# Editing a nanobody against an Aurantimonas HPt domain

The target is an HPt (histidine phosphotransfer) domain-containing protein from Aurantimonas manganoxydans. The site is a mostly helical surface, with a short loop, that mixes hydrophobic and polar side chains.

Target sequence: MVSLAHSLPDDAFPPAGEGALRSPSGQRPIDLVHLARQTAGDRSLEREVLGLFVRHLQLVGVRLETAGGLELRQIAHTLKGACRNVGAFPLADAAEASERSGFDAASLAALRAEVDETLGFVTRLAR

Starting nanobody: QVQLQESGGGLVQAGGSLRLSCAASGHTLIIGGTGWFRQAPGKEREFVGAITGDDGSTSYADSVKDRFTISRDNAKNTVYLEMNNLKPEDTAVYYCAAGLIATGPISSESNYQYWGQGTQVTVSS

A model of the two together, with the target as the first chain:
Amino acid sequence: MVSLAHSLPDDAFPPAGEGALRSPSGQRPIDLVHLARQTAGDRSLEREVLGLFVRHLQLVGVRLETAGGLELRQIAHTLKGACRNVGAFPLADAAEASERSGFDAASLAALRAEVDETLGFVTRLAR
Amino acid sequence: QVQLQESGGGLVQAGGSLRLSCAASGHTLIIGGTGWFRQAPGKEREFVGAITGDDGSTSYADSVKDRFTISRDNAKNTVYLEMNNLKPEDTAVYYCAAGLIATGPISSESNYQYWGQGTQVTVSS
């Protein structure tokens, strides 16, 4: 999605182009409707899930600084699953892109940035 | 709130089989995974095996590999532990546990937030 897409008419919107720079356009770091469905609207369970997710993201942020090889693949795989469970789809996509690129420097930088973005968002929700 | 109830334990002769069930009450299917752990008298609780909620991948402790099988029935919100060729060393209280999201090694107790009360399995020689 191009970040300026919000200026377009309300017709059906075609897929945005390339550079979903930081999903600024149409995607929050977490799809809150998805999360509510996963927890059947149980707010106590939502809070618990988000707390666990915050701790997971903090650990991933630290481990990505030094991980390589097999550990990096394990981090990305686990992160993808957790993200899809809670509705953090942009971060899940960034993890998958890193796997497909073989963890090249550009995709890892994007992944770290998306971890930080998602962590900030969830932390504001969970306080 | 997730509540887990194990059933199916009992007394069985060595070489026999038993099937444990872990039923989750309440109602959401949270996708981390379900693990089985056991604790023999005087020992620490140990990992037996687990099934991931997402893709159904299974993992087992080496001591039970090829004898125990974990399966899941999503319609009943129930996970099963089929135990074959049971040995006296398998005597323990068996616990099922549920994790809300996948965050680390599946054999680690810290990944599981909800625990059943346990069911006794006794294997006589």

Numbering is sequential along each chain, not an antibody scheme, and every edit is in the nanobody. All structures and effects on binding came from computational prediction, not measurement.

## L100I

L100I, in CDR3, was predicted to diminish binding. Leucine had rested against target L45, E48, V49 and L52, while isoleucine kept only V49 and L52. Branching closer to the backbone probably shortened its reach.

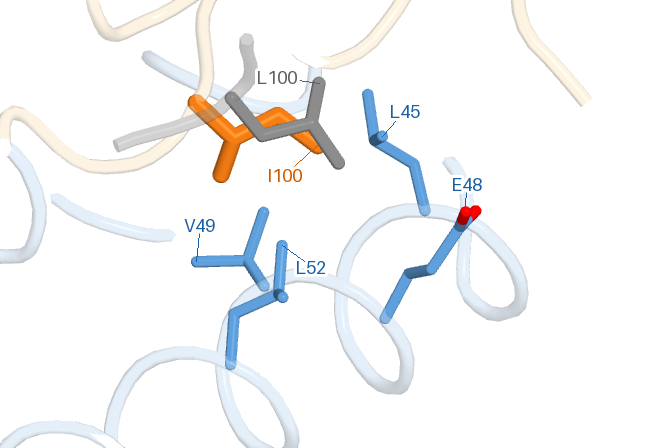
L100I near target L45, E48, V49 and L52, with the old side chain gray, the new one orange and target residues blue. In every panel, a dashed line is a polar contact in that particular model; the text counts only contacts that most of the models share.

## G32L

With G32L in CDR1, predicted affinity was lower. Glycine had grazed target N85, but leucine found no stable partner, and neighboring binder I31 lost its backbone hydrogen bond to N85. The greasy side chain apparently disturbed the loop without adding any packing.

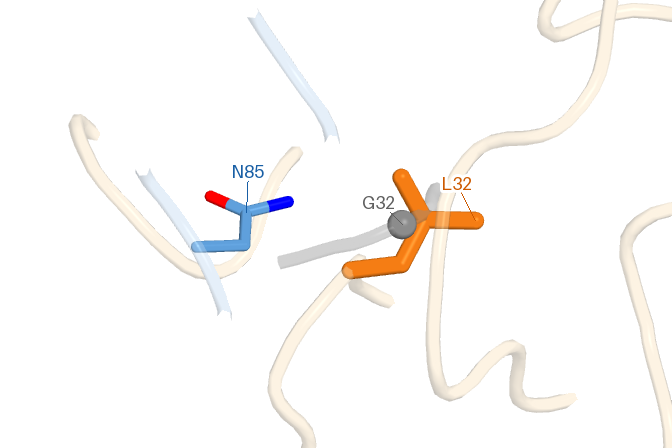
G32L beside target N85.

## T28I

T28I, also in CDR1, lowered predicted affinity. Threonine had hydrogen-bonded to the backbone of target Q38 and leaned on T39. Isoleucine, which has no hydroxyl, kept neither contact, and binder I31 traded target N85 for T39.

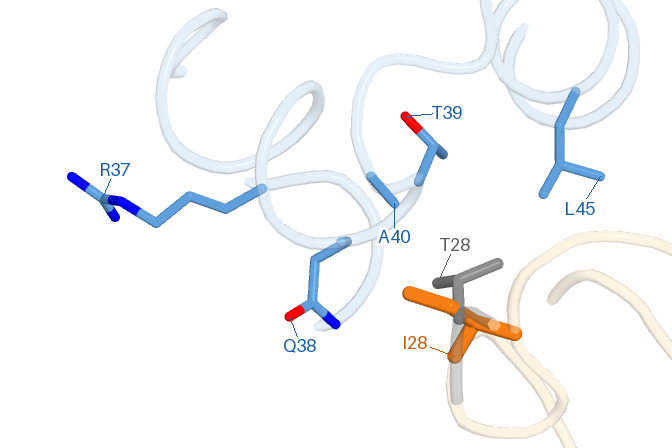
T28I with target Q38, T39 and their neighbors.

## I101W

The CDR3 edit I101W was predicted to diminish binding sharply. Isoleucine had sat against target L52 and F53, whereas the tryptophan variant could not be placed reliably. The indole may have been too bulky for that hydrophobic spot.

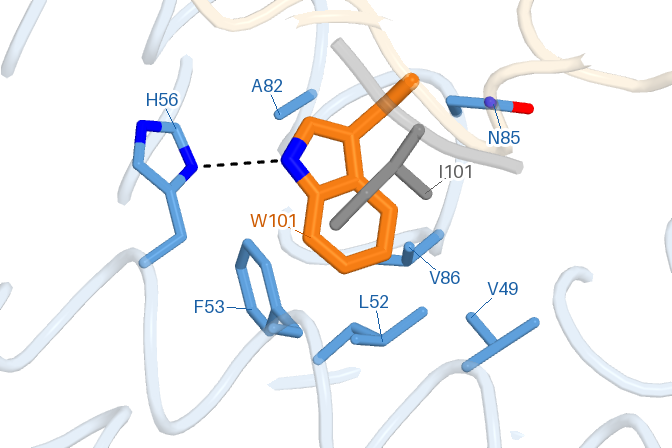
I101W among target residues including L52, F53 and H56.

## G32D

G32D was predicted to boost binding and became the parent sequence. Aspartate only brushed target G81 and N85, but the nanobody shifted. Binder H27 met target L45, and binder L29 gained packing and a backbone hydrogen bond with target Q38. In exchange, binder I31 let go of target N85, and binder L100 of target L45. The benefit seemed to come from this reseating, which leucine had not produced.

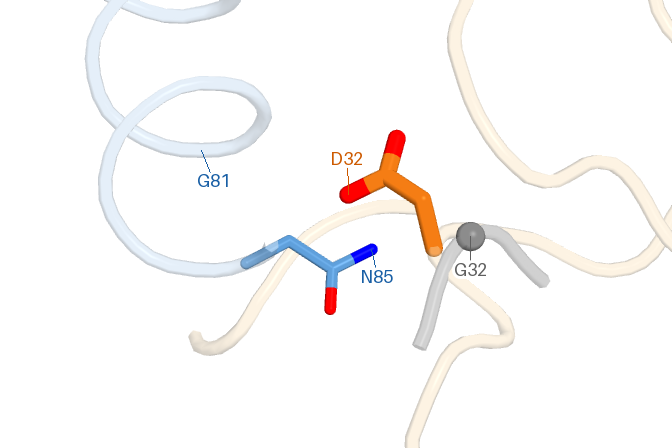
G32D next to target G81 and N85.

## L29F+D32L+L100I

Predicted affinity was far lower for L29F+D32L+L100I, and no dependable pose emerged. In the parent, binder L29 had held target Q38, D32 had skimmed G81 and N85, and L100 had touched E48 and L52 while its backbone bonded to N85. L32 and I100 had each fared poorly before, but the blame here could not be divided.

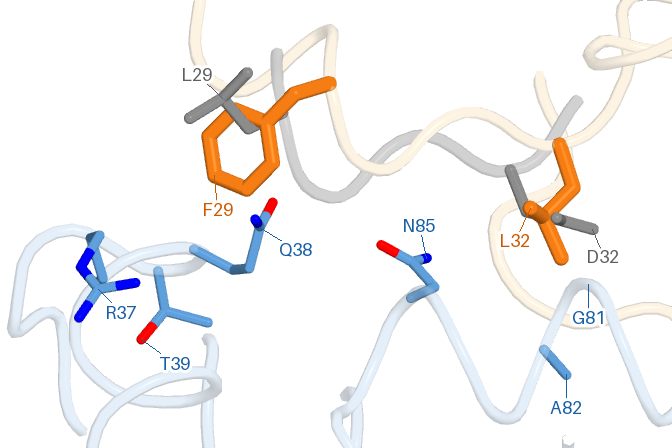
L29F and D32L with target residues including Q38, G81 and N85.

## L29Y+G104D+Y114H

L29Y+G104D+Y114H reduced predicted affinity. Tyrosine preserved leucine's contacts with target Q38, and binder D104, in CDR3, formed a salt bridge with target R63. Binder H27 and I30 also gained packing. However, histidine lacked the hydrogen bond from binder Y114 to target E48, a possible cost that this design did not isolate.

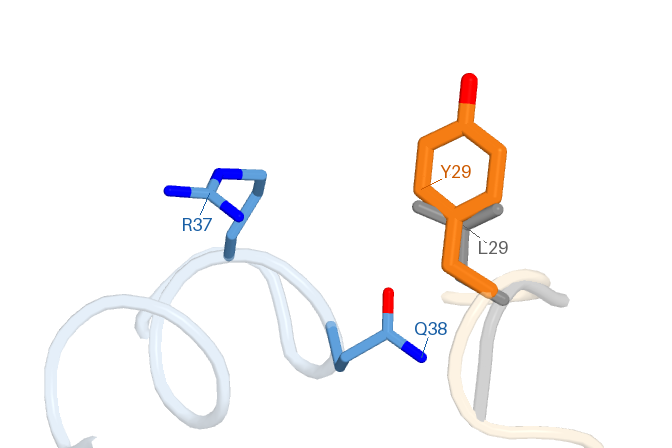
L29Y beside target R37 and Q38.

## G104W

G104W was predicted to diminish binding. Where glycine had hardly reached target L59, tryptophan lay against E71, Q74 and I75 and hydrogen-bonded to Q74. Meanwhile, binder I101 lost target A82, and binder A102 lost its backbone bond to target H56. In this parent, accommodating the ring perhaps cost more than it returned.

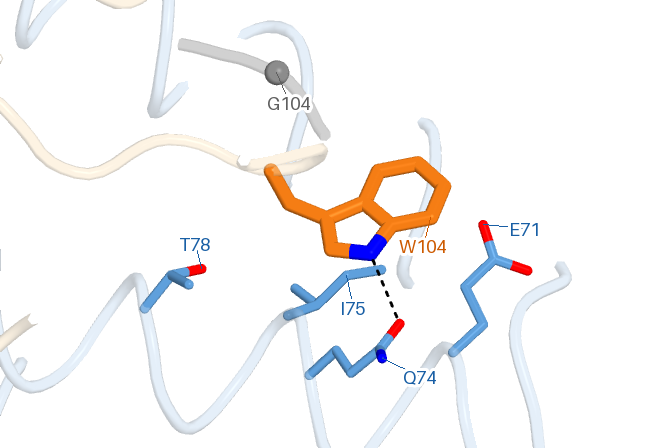
G104W near target E71, Q74, I75 and T78, with the old binder overlaid on the new pose.

## D32F+I101F+E109R

For D32F+I101F+E109R, predicted affinity fell steeply. The nanobody took a different pose, with its F32 against target V49 and L52. Binder F101 abandoned isoleucine's contacts with target L52, F53 and H56 and only skimmed T78, L79 and A82. Neither residue at binder position 109 engaged the target consistently. The new rings may have favored a poorer orientation.

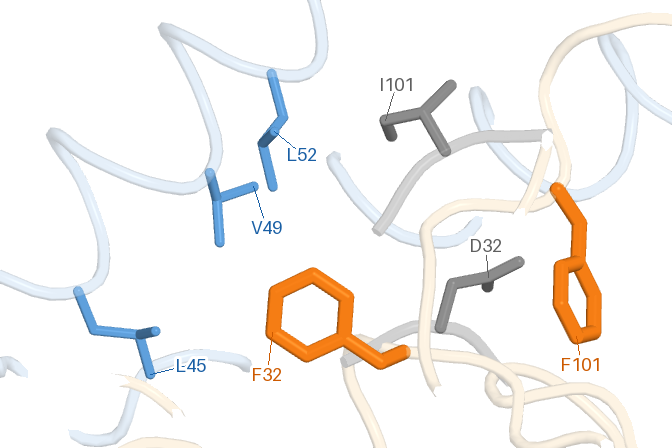
I101F and D32F near target L45, V49 and L52, with the old binder overlaid on the new pose.

## I101V

I101V gave much lower predicted affinity and no reliable pose. Isoleucine had spanned target L52, F53, H56 and A82. Valine is one carbon smaller and may have underfilled that space in this parent.

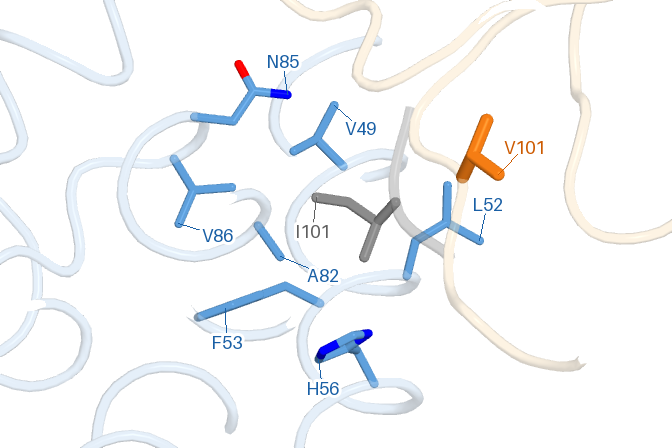
I101V overlaid on the parent's pose, near target L52, F53, H56 and A82.

## H27N

The CDR1 edit H27N was predicted to diminish binding greatly. Histidine had lain against target L45, and with asparagine the complex could not be modelled with confidence. The flat ring may have helped seat CDR1, though that contact alone hardly explains so large a drop.

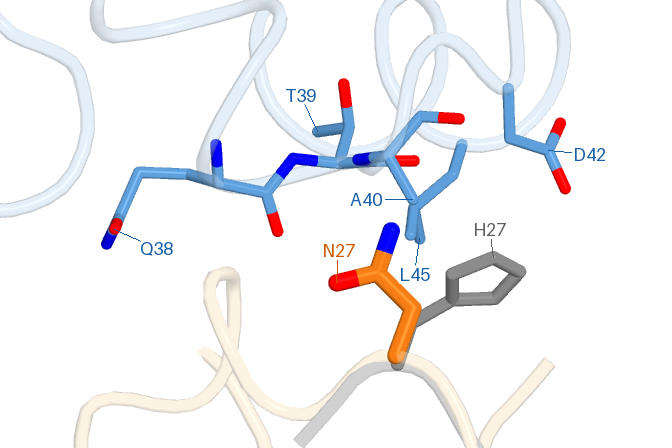
H27N overlaid on the parent's pose, near target A40, D42 and L45.

## D32S+S57G+Y114F

Combining D32S+S57G+Y114F left predicted affinity far lower. Binder S32 still grazed target N85, but two hydroxyls were gone, along with their hydrogen bonds: binder S57 (CDR2) to target H77, and binder Y114 to target E48. Binder L29 also lost packing on target Q38, and T103 replaced I101 against target H56. The missing bonds plausibly contributed.

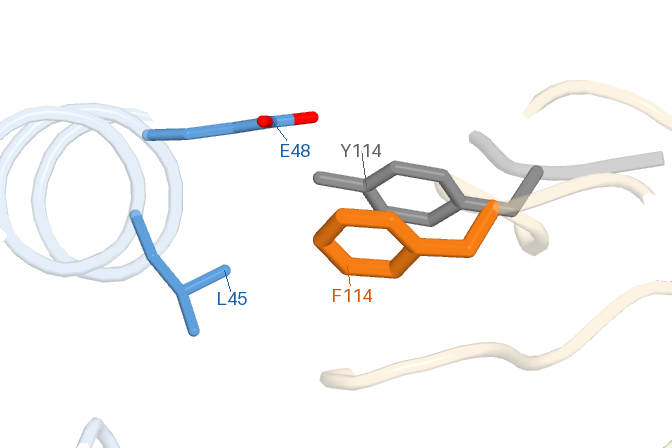
Y114F beside target L45 and E48.

## I101L

I101L cut predicted affinity sharply. Leucine kept target L52, F53 and A82 but missed H56, and binder S57 lost its bond to target H77. Since leucine and isoleucine are isomers, shape probably mattered more than hydrophobicity.

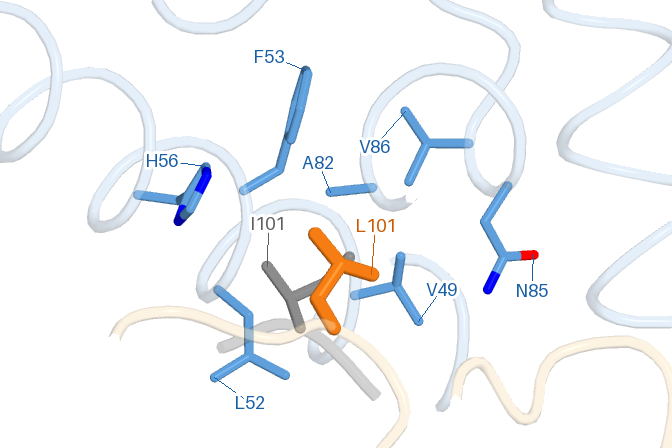
I101L among target L52, F53, H56 and A82.

## I30F

Predicted affinity was much lower with I30F in CDR1. Phenylalanine touched target Q38, T39 and V49, as isoleucine had, but the backbone hydrogen bonds from binder position 30 to target N85 and from binder L29 to target Q38 disappeared. The ring probably pushed the loop out of register.

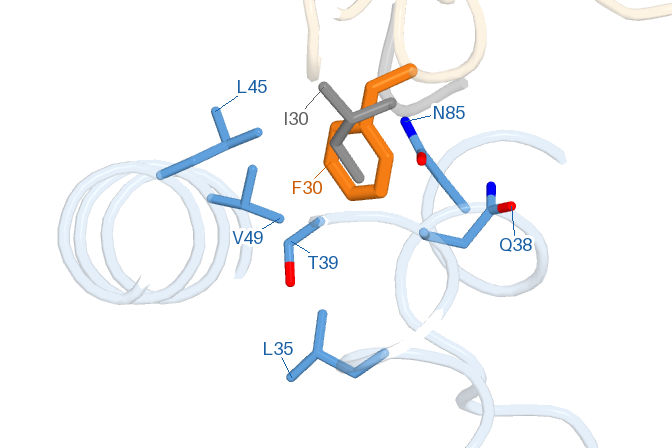
I30F with target residues including Q38, T39, V49 and N85.

## G33I+G53S+I101V

G33I+G53S+I101V was predicted to boost binding and became the new parent sequence. Binder positions 33 (CDR1) and 53 (CDR2) made no lasting target contact before or after. Valine held target L52, F53 and H56 but gave up A82, which binder D32 now covered. Binder D54 gained packing on target G81 and a salt bridge to R84.

Because I101V alone had fared badly, one or both glycine replacements evidently changed its context, perhaps by reshaping or stiffening the loops.

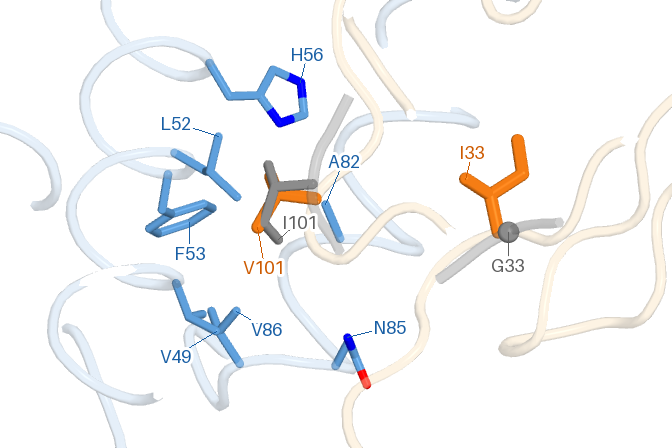
I101V and G33I with target residues including L52, F53, H56 and A82.

## G104W on the updated parent

Here G104W raised predicted affinity, and it was carried forward. Glycine had only brushed target R63. Tryptophan spread across L59, V60, R63, E71, Q74 and I75 and hydrogen-bonded to E71. Binder A102 again lost its backbone bond to target H56, but this time the ring also reached L59, V60 and R63, which plausibly repaid that cost.

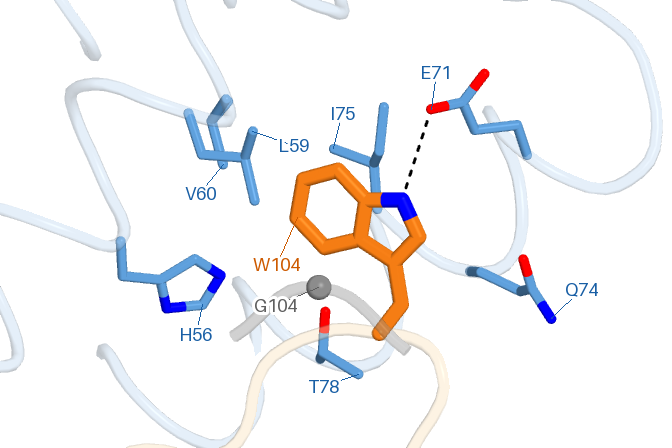
G104W among target residues including L59, V60, E71, Q74 and I75.

## I30K+D54E+Y114M

I30K+D54E+Y114M was predicted to diminish binding severely. Lysine kept only target Q38, losing isoleucine's packing on T39, L45 and V49 and its backbone bond to N85. The longer glutamate stayed on target G81 but missed R84, and methionine could not replace tyrosine's bond to target E48. Binder H27 and L29 lost contacts too, although S57 regained target H77. Any of the three edits could have contributed.

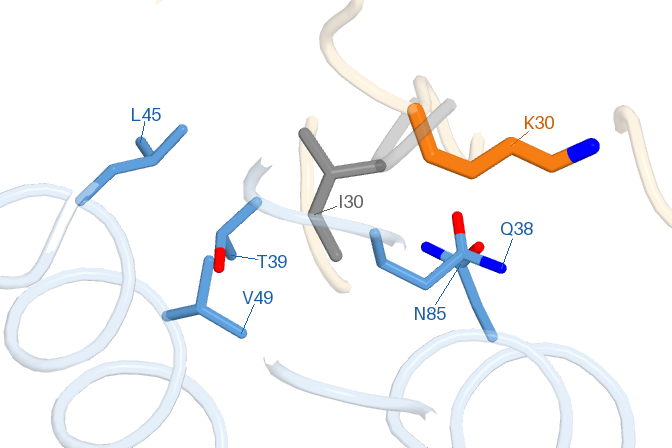
I30K with target Q38, T39, L45, V49 and N85.

## What this target wants from a binder

The best design carried G32D+G33I+G53S+I101V+G104W. Its interface was modelled with confidence, and its predicted affinity was far higher than at the start.

Final sequence: QVQLQESGGGLVQAGGSLRLSCAASGHTLIIDITGWFRQAPGKEREFVGAITSDDGSTSYADSVKDRFTISRDNAKNTVYLEMNNLKPEDTAVYYCAAGLVATWPISSESNYQYWGQGTQVTVSS

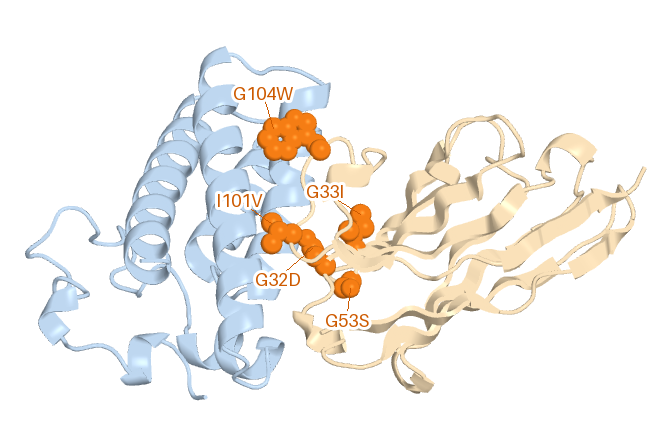
The final complex, with the target pale blue, the binder pale orange and side chains that differ from the start as orange spheres.

The predictions favored aliphatic side chains at the center: binder I30 against target T39, L45 and V49, L100 against V49 and L52, and V101 against L52, F53 and H56. Binder H27 covered target D42 and L45. Tryptophan at binder position 104 extended the interface toward target L59 and I75, but helped only after G33I+G53S+I101V. Valine at 101 likewise needed its accompanying edits.

Around that core, the preferred designs had aspartate at binder position 32 and backbone hydrogen bonds to target Q38 and N85. Binder D54 paired with target R84 and binder Y114 with target E48, though neither position was edited alone.

The predictions argued against aromatic rings at binder positions 30 and 101, leucine at 32 or 101, asparagine at 27, and isoleucine at 28 or 100. Even conservative swaps were often costly, and new contacts did not reliably offset those lost nearby.